# Changing a nanobody against the Vagococcus fluvialis excisionase

A phenylalanine stood out near the C-terminal end of the target, an excisionase from Vagococcus fluvialis: a large nonpolar ring set between an arginine and a lysine.

Target sequence: MGVRPWLSKEDFMKKYAKSESKYNSRITELREHPDFRKAYISPSNKEVWIIEEIYKNFLIWKASQRFKK

Starting nanobody (VHH): QVQLQESGGGLVQAGGSLRLSCAASGNTFGILVMGWYRQAPGKEREFVAGITINGITDYADSVKGRFTISRDNAKNTVYLQMNSLKPEDTAVYYCAVVKLPDGYLGDFDDYWGQGTQVTVSS

The predicted pose of the binder on its target:
Amino acid sequence: MGVRPWLSKEDFMKKYAKSESKYNSRITELREHPDFRKAYISPSNKEVWIIEEIYKNFLIWKASQRFKK
Amino acid sequence: QVQLQESGGGLVQAGGSLRLSCAASGNTFGILVMGWYRQAPGKEREFVAGITINGITDYADSVKGRFTISRDNAKNTVYLQMNSLKPEDTAVYYCAVVKLPDGYLGDFDDYWGQGTQVTVSS
Repeated sequence: MGVRPWLSKEDFMKKYAKSESKYNSRITELREHPDFRKAYISPSNKEVWIIEEIYKNFLIWKASQRFKK
Repeated sequence: QVQLQESGGGLVQAGGSLRLSCAASGNTFGILVMGWYRQAPGKEREFVAGITINGITDYADSVKGRFTISRDNAKNTVYLQMNSLKPEDTAVYYCAVVKLPDGYLGDFDDYWGQGTQVTVSS
């Protein structure tokens, strides 16, 4: 039985972005990627959810690009 | 802090095989990619193979079909099986990892092993 953790903006920031500026940068980067942007869910401009499993896979992908240089 | 310990290097005749191992120890949480680079004398260090924590592999064109990367996540260890070795494979082979930093997640951290010599005689 798995938990599907969808993070609020606040909870995402606690793990992945310690400032509003860093949050905006990470979300912009995520939303520009065609395969991973679906992690960002915004039913309204006042409600944001991030699917953490997909965001973690995005980080793995970024790390692999860095490894290859 | 992550420490990387390579093993398995040595001298082998062309056509032979070697298996490299690299064990990561210390603060291994957040290691996302492990793999191998190599550097021959007078040349730049080059990518050989990488494997992600979720098992996706990649290889330099020069080693495809001859080298196989694998990992044991329980042991934080990456392996490079090198078959059909050629004299041009002679190099120091470096283990490398890309890790998420602890706490505030800024830029990735890179860690490198000290290298292990592989020499392929003709």

Residues are numbered sequentially along each chain, not by an antibody scheme. All structures and binding effects described here were predicted by computation, and none was measured.

In the starting model, target F67 lay against binder V33, Y37, F47, A96 and V98. CDR1 and CDR2 met the same helix around target I60, while binder D58 and D110 formed salt bridges with target K68 and R66, respectively. Each trial was built on and compared with the best design so far, called the reference.

## Trial 1: Y104L

Y104L in CDR3 ranked about level with the reference and was not kept. The tyrosine had made no steady contact, whereas leucine lay against target K15 and Y16. New contact alone did not ensure a gain.

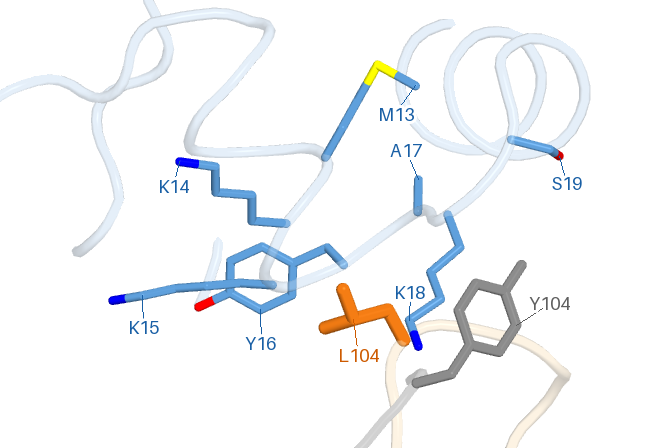
Y104L near target K15 and Y16, with the old side chain gray, the new one orange and target residues blue. The close-ups each come from a single predicted structure, whose polar contacts are dashed; some don't hold up in repeat predictions, and the text doesn't count them.

## Trial 2: V33D

V33D in CDR1 ranked far lower. Valine had rested against target A63, S64 and F67, and the aspartate variant could not be placed reliably. Burying a charge on this largely nonpolar patch was probably costly.

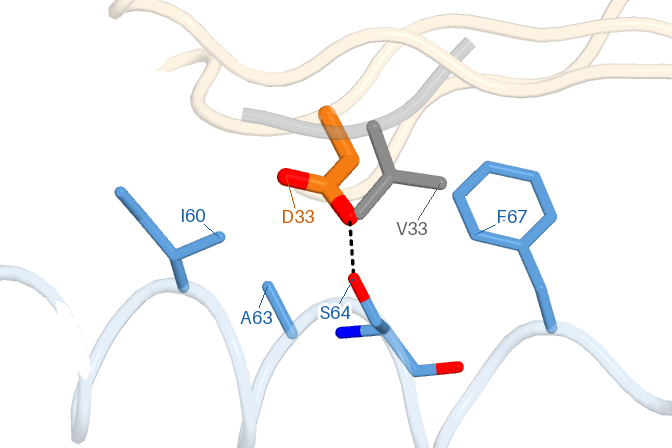
V33D with target I60, A63, S64 and F67.

## Trial 3: F108L

With F108L in CDR3, the design ranked higher and became the reference. Leucine retained contact with target K62, A63 and R66, but gave up L59 and a backbone hydrogen bond to R66. Elsewhere, binder Y104 reached target K56, and the backbones of binder L105 and target K15 formed a hydrogen bond. The benefit may have come from the loop settling differently.

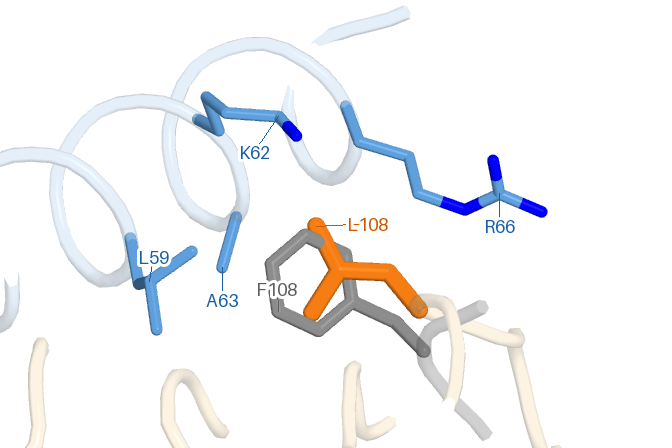
F108L beside target L59, K62, A63 and R66.

## Trial 4: A96K

A96K, at the base of CDR3, ranked higher and was carried forward. Alanine had simply touched target F67. Lysine did so too and added a hydrogen bond to that residue's backbone, although the bond between binder L105 and target K15 disappeared. A long aliphatic stem ending in a donor plausibly suited both the ring and its backbone carbonyl.

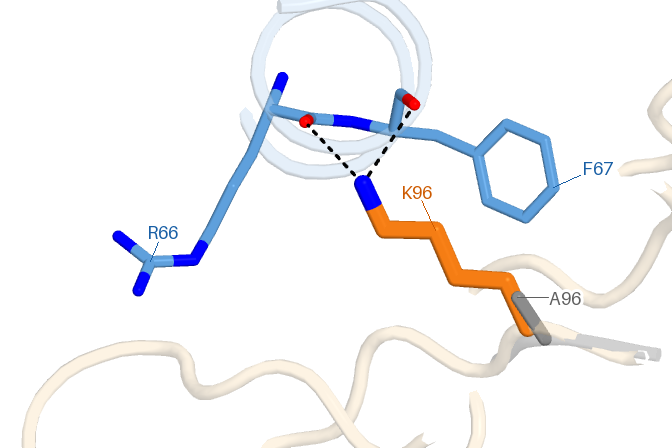
A96K beside target R66 and F67.

## Trial 5: G50Q and L108F

G50Q in CDR2 and the reversion L108F in CDR3 together ranked higher, and both entered the reference. Where glycine had only grazed target F67, glutamine lay against S64, F67 and K68. The restored phenylalanine added target L59 and R66 to the contacts leucine then had with K62 and A63, and binder Y37 gained a hydrogen bond to the backbone of target K68. Better filling of the interface probably helped, but neither change was isolated.

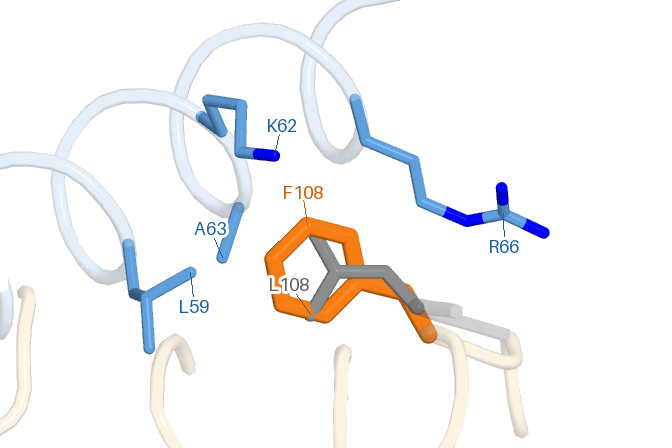
L108F with target L59, K62, A63 and R66.

## Trial 6: K96A

Returning to alanine with K96A ranked far lower, so lysine stayed. Alanine still touched target F67 but could not donate the hydrogen bond to its backbone. Binder Y37 also lost its bonds to the backbone of target F67 and K68. Together with trial 4, this suggested that lysine helped hold the target's tail in place.

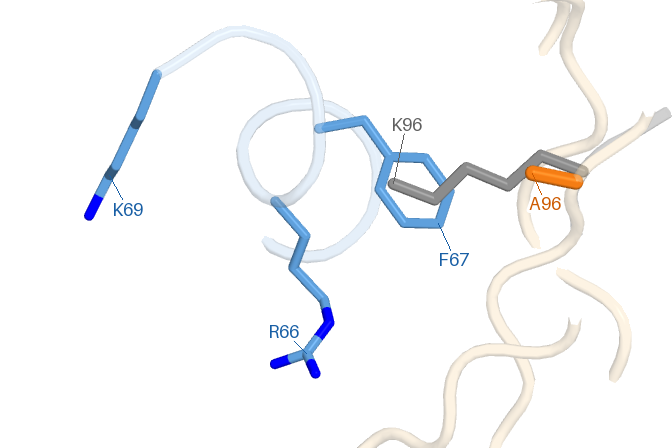
K96A near target R66, F67 and K69.

## Trial 7: V98Y

The CDR3 change V98Y ranked far lower than the reference. Valine had fitted against target A63, R66 and F67. Tyrosine hydrogen-bonded to R66 but no longer touched F67, and binder D110 lost its salt bridge with R66. The larger ring apparently disturbed more than its hydroxyl repaid.

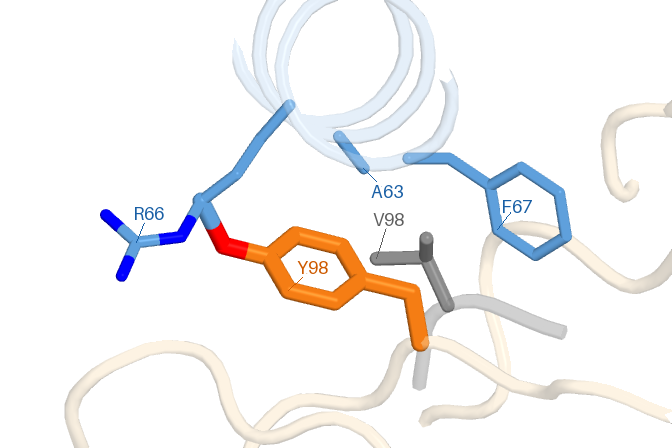
V98Y with target A63, R66 and F67.

## Trial 8: L32Q and F108V

Combining L32Q in CDR1 with F108V in CDR3 gave a design that ranked far lower. Glutamine kept target A63 but lost I60. Valine made a backbone hydrogen bond to target R66 yet fell short of L59, K62 and A63. Both changes withdrew nonpolar surface from the helix, a likely cost that could not be divided between them.

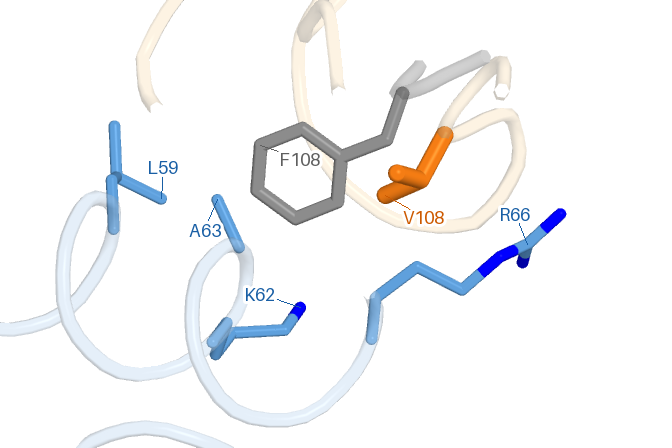
F108V beside target L59, K62, A63 and R66.

## Trial 9: G35R and T52I

G35R in CDR1, paired with T52I in CDR2, ranked far lower. Glycine had scarcely reached target F67, whereas arginine hydrogen-bonded to the backbone of A63, S64 and R66. Binder position 52 moved from target I60 to S64. Meanwhile, binder V33, Y37 and F47 all lost their packing against target F67, which probably outweighed the new bonds. Either change could have been responsible.

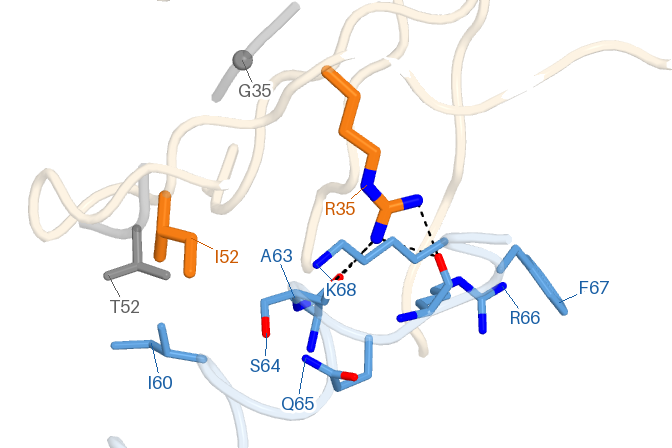
G35R and T52I with target I60, A63, S64, R66, F67 and K68.

## Trial 10: Y104K

Y104K ranked lower. In this reference, the tyrosine lay against target Y16, K56 and L59, and its backbone hydrogen-bonded to R26. Lysine only brushed R26, and binder G106 lost its own backbone bond to that residue. Losing the ring and bringing positive charge to a basic surface may both have hurt.

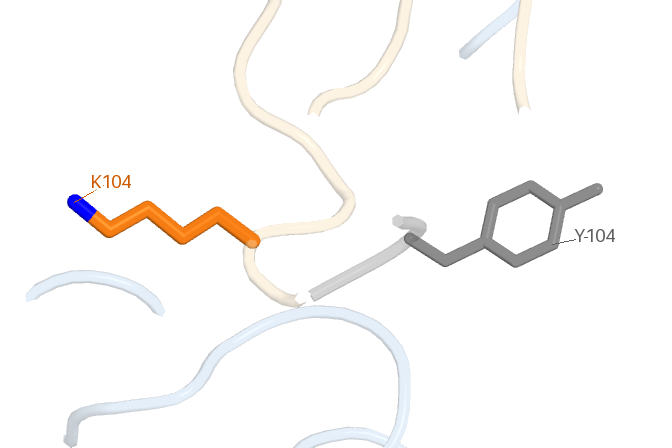
Y104K, with the old binder laid onto the new pose and no target residue near enough to draw.

## Trial 11: K99R and L100F

The CDR3 pair K99R and L100F ranked higher, and both were kept. Position 99 had no steady target contact before or after. Leucine at 100 had also lacked one in the reference, but phenylalanine reached target Y16, R26 and L59. Binder G103 gained a backbone hydrogen bond to target R26, while binder Y104 shifted toward target K14 and K15. The new ring was the more obvious explanation, though an indirect contribution from arginine could not be excluded.

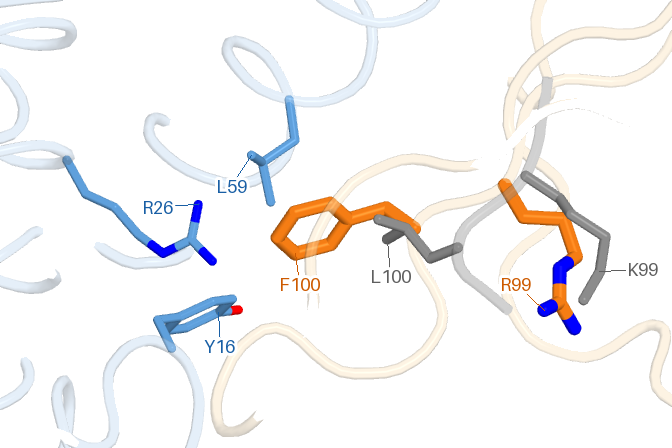
L100F and K99R with target Y16, R26 and L59.

## Trial 12: G103S and D107I

With G103S and D107I in CDR3, the design ranked lower. Serine traded glycine's backbone bond to target R26 for a bond to the K15 backbone and contact with Y16. Isoleucine gave up aspartate's salt bridge with R26 and found no steady partner. Binder F100 also left target Y16 and R26. Other loop backbone groups bonded to R26, but apparently did not compensate.

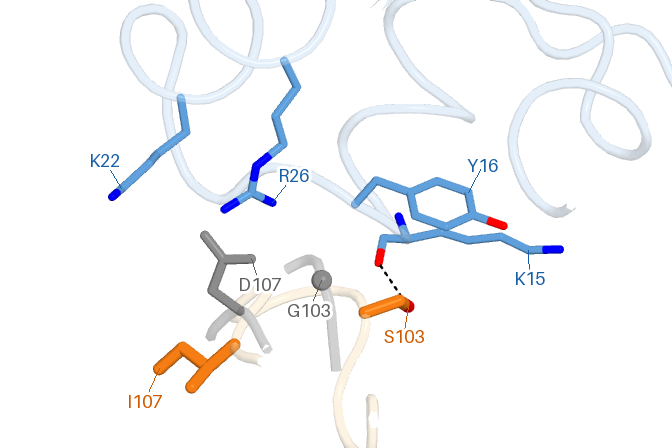
G103S and D107I near target K15, Y16, K22 and R26.

## Trial 13: Q50H and Y104D

Q50H in CDR2 together with Y104D in CDR3 ranked lower. Histidine kept target F67 and K68 but lost S64. Tyrosine had touched target K14, A17 and K18, with backbone-to-backbone bonds to K15 and K18, whereas aspartate merely rested on K18. Negative charge near these lysines seemingly did not offset the combined losses.

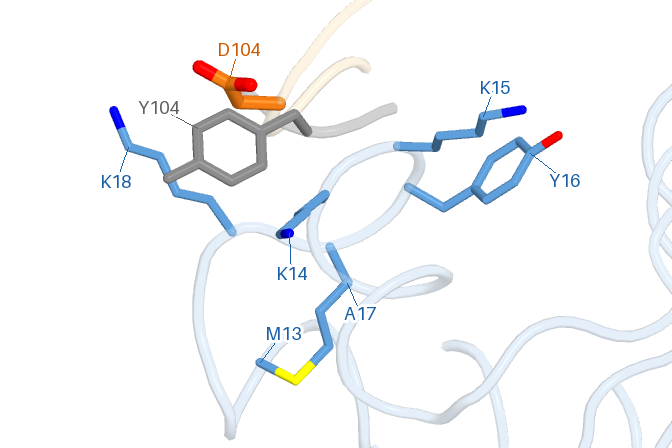
Y104D beside target M13 through K18.

## Trial 14: L105S

L105S in CDR3 left the ranking essentially unchanged, and the reference kept leucine. Leucine had leaned on target K18, which serine hardly reached, so this contact appeared to contribute little.

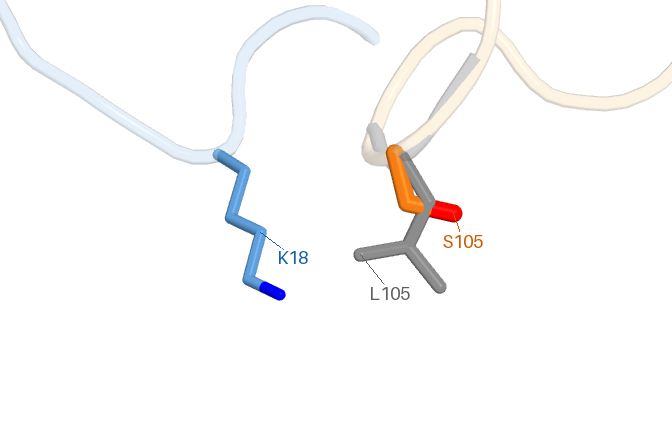
L105S beside target K18.

## Trial 15: G106I and F108R

The design carrying G106I and F108R in CDR3 ranked far lower. Glycine's backbone bond to target R26 vanished, as did phenylalanine's contacts with L59, K62, A63 and R66, and neither replacement engaged the target steadily. Isoleucine may have restricted the loop, and arginine may have been repelled by the basic helix face, but these effects were not separated.

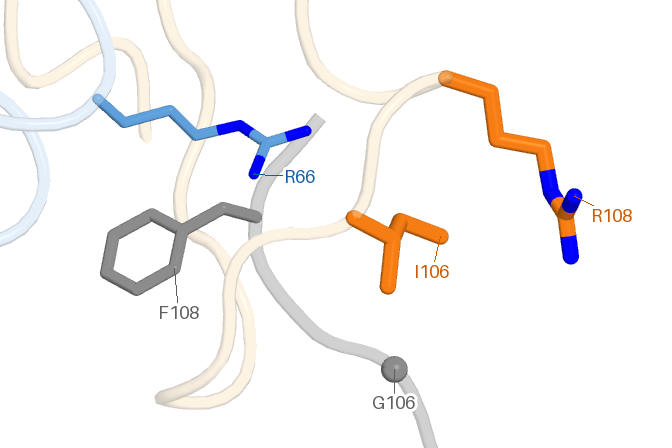
F108R and G106I with target R66, the old binder laid onto the new pose.

## Trial 16: Y104T

Y104T ranked lower, leaving tyrosine in place. Threonine touched target K15 and K18 but lacked tyrosine's contacts with K14 and A17 and its backbone hydrogen bonds. The short, branched side chain perhaps supported that backbone pairing less well.

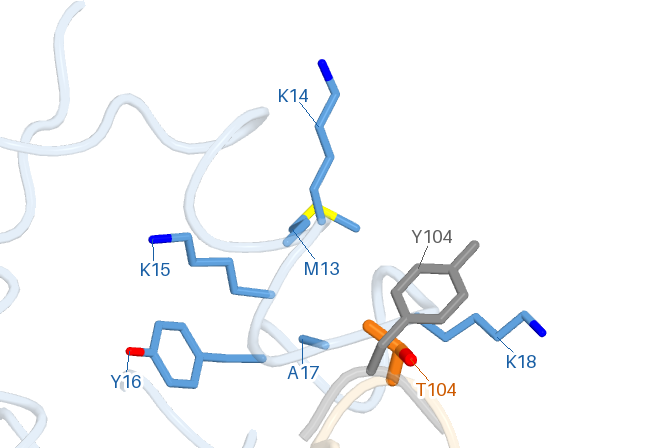
Y104T beside target M13 through K18.

## The resulting design

The best design was that of trial 11, which ranked far higher than the start and had a confidently predicted interface. It carried G50Q, A96K, K99R and L100F, with position 108 back at phenylalanine.

Final sequence: QVQLQESGGGLVQAGGSLRLSCAASGNTFGILVMGWYRQAPGKEREFVAQITINGITDYADSVKGRFTISRDNAKNTVYLQMNSLKPEDTAVYYCKVVRFPDGYLGDFDDYWGQGTQVTVSS

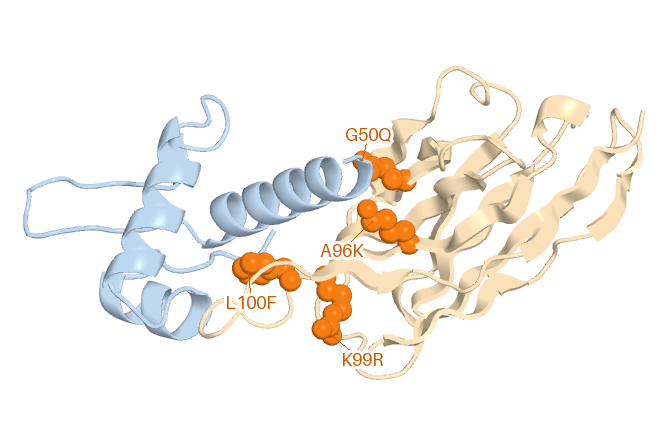
The whole final complex, with the target pale blue, the binder pale orange and side chains that differ from the start as orange spheres.

## What this target wanted from a binder

The predictions favored a close enclosure of target F67. Compact valines at binder 33 and 98 and aromatic Y37 and F47 surrounded it, Q50 lay alongside, and K96 and Y37 donated hydrogen bonds to the target backbone. Lysine at 96 had the clearest support, having been tested alone in both directions.

Along the target helix from L59 to R66, the favored designs offered sizeable nonpolar side chains: leucine at binder 32 and phenylalanine or leucine at 108. They also placed binder F100 against target Y16, R26 and L59, and kept glycine at 103 and 106. Binder D58, D107 and D110 paired with target K68, R26 and R66, respectively. Tyrosine was preferred at binder 104 once that position engaged the target, while 105 tolerated serine.

The predictions argued against aspartate at binder 33, a bulky tyrosine at 98 and alanine at 96. On the less direct evidence of paired changes, they also disfavored crowding position 35, removing the acid at 107, and small or positive side chains at 108. New hydrogen bonds did not rescue designs that lost packing around target F67.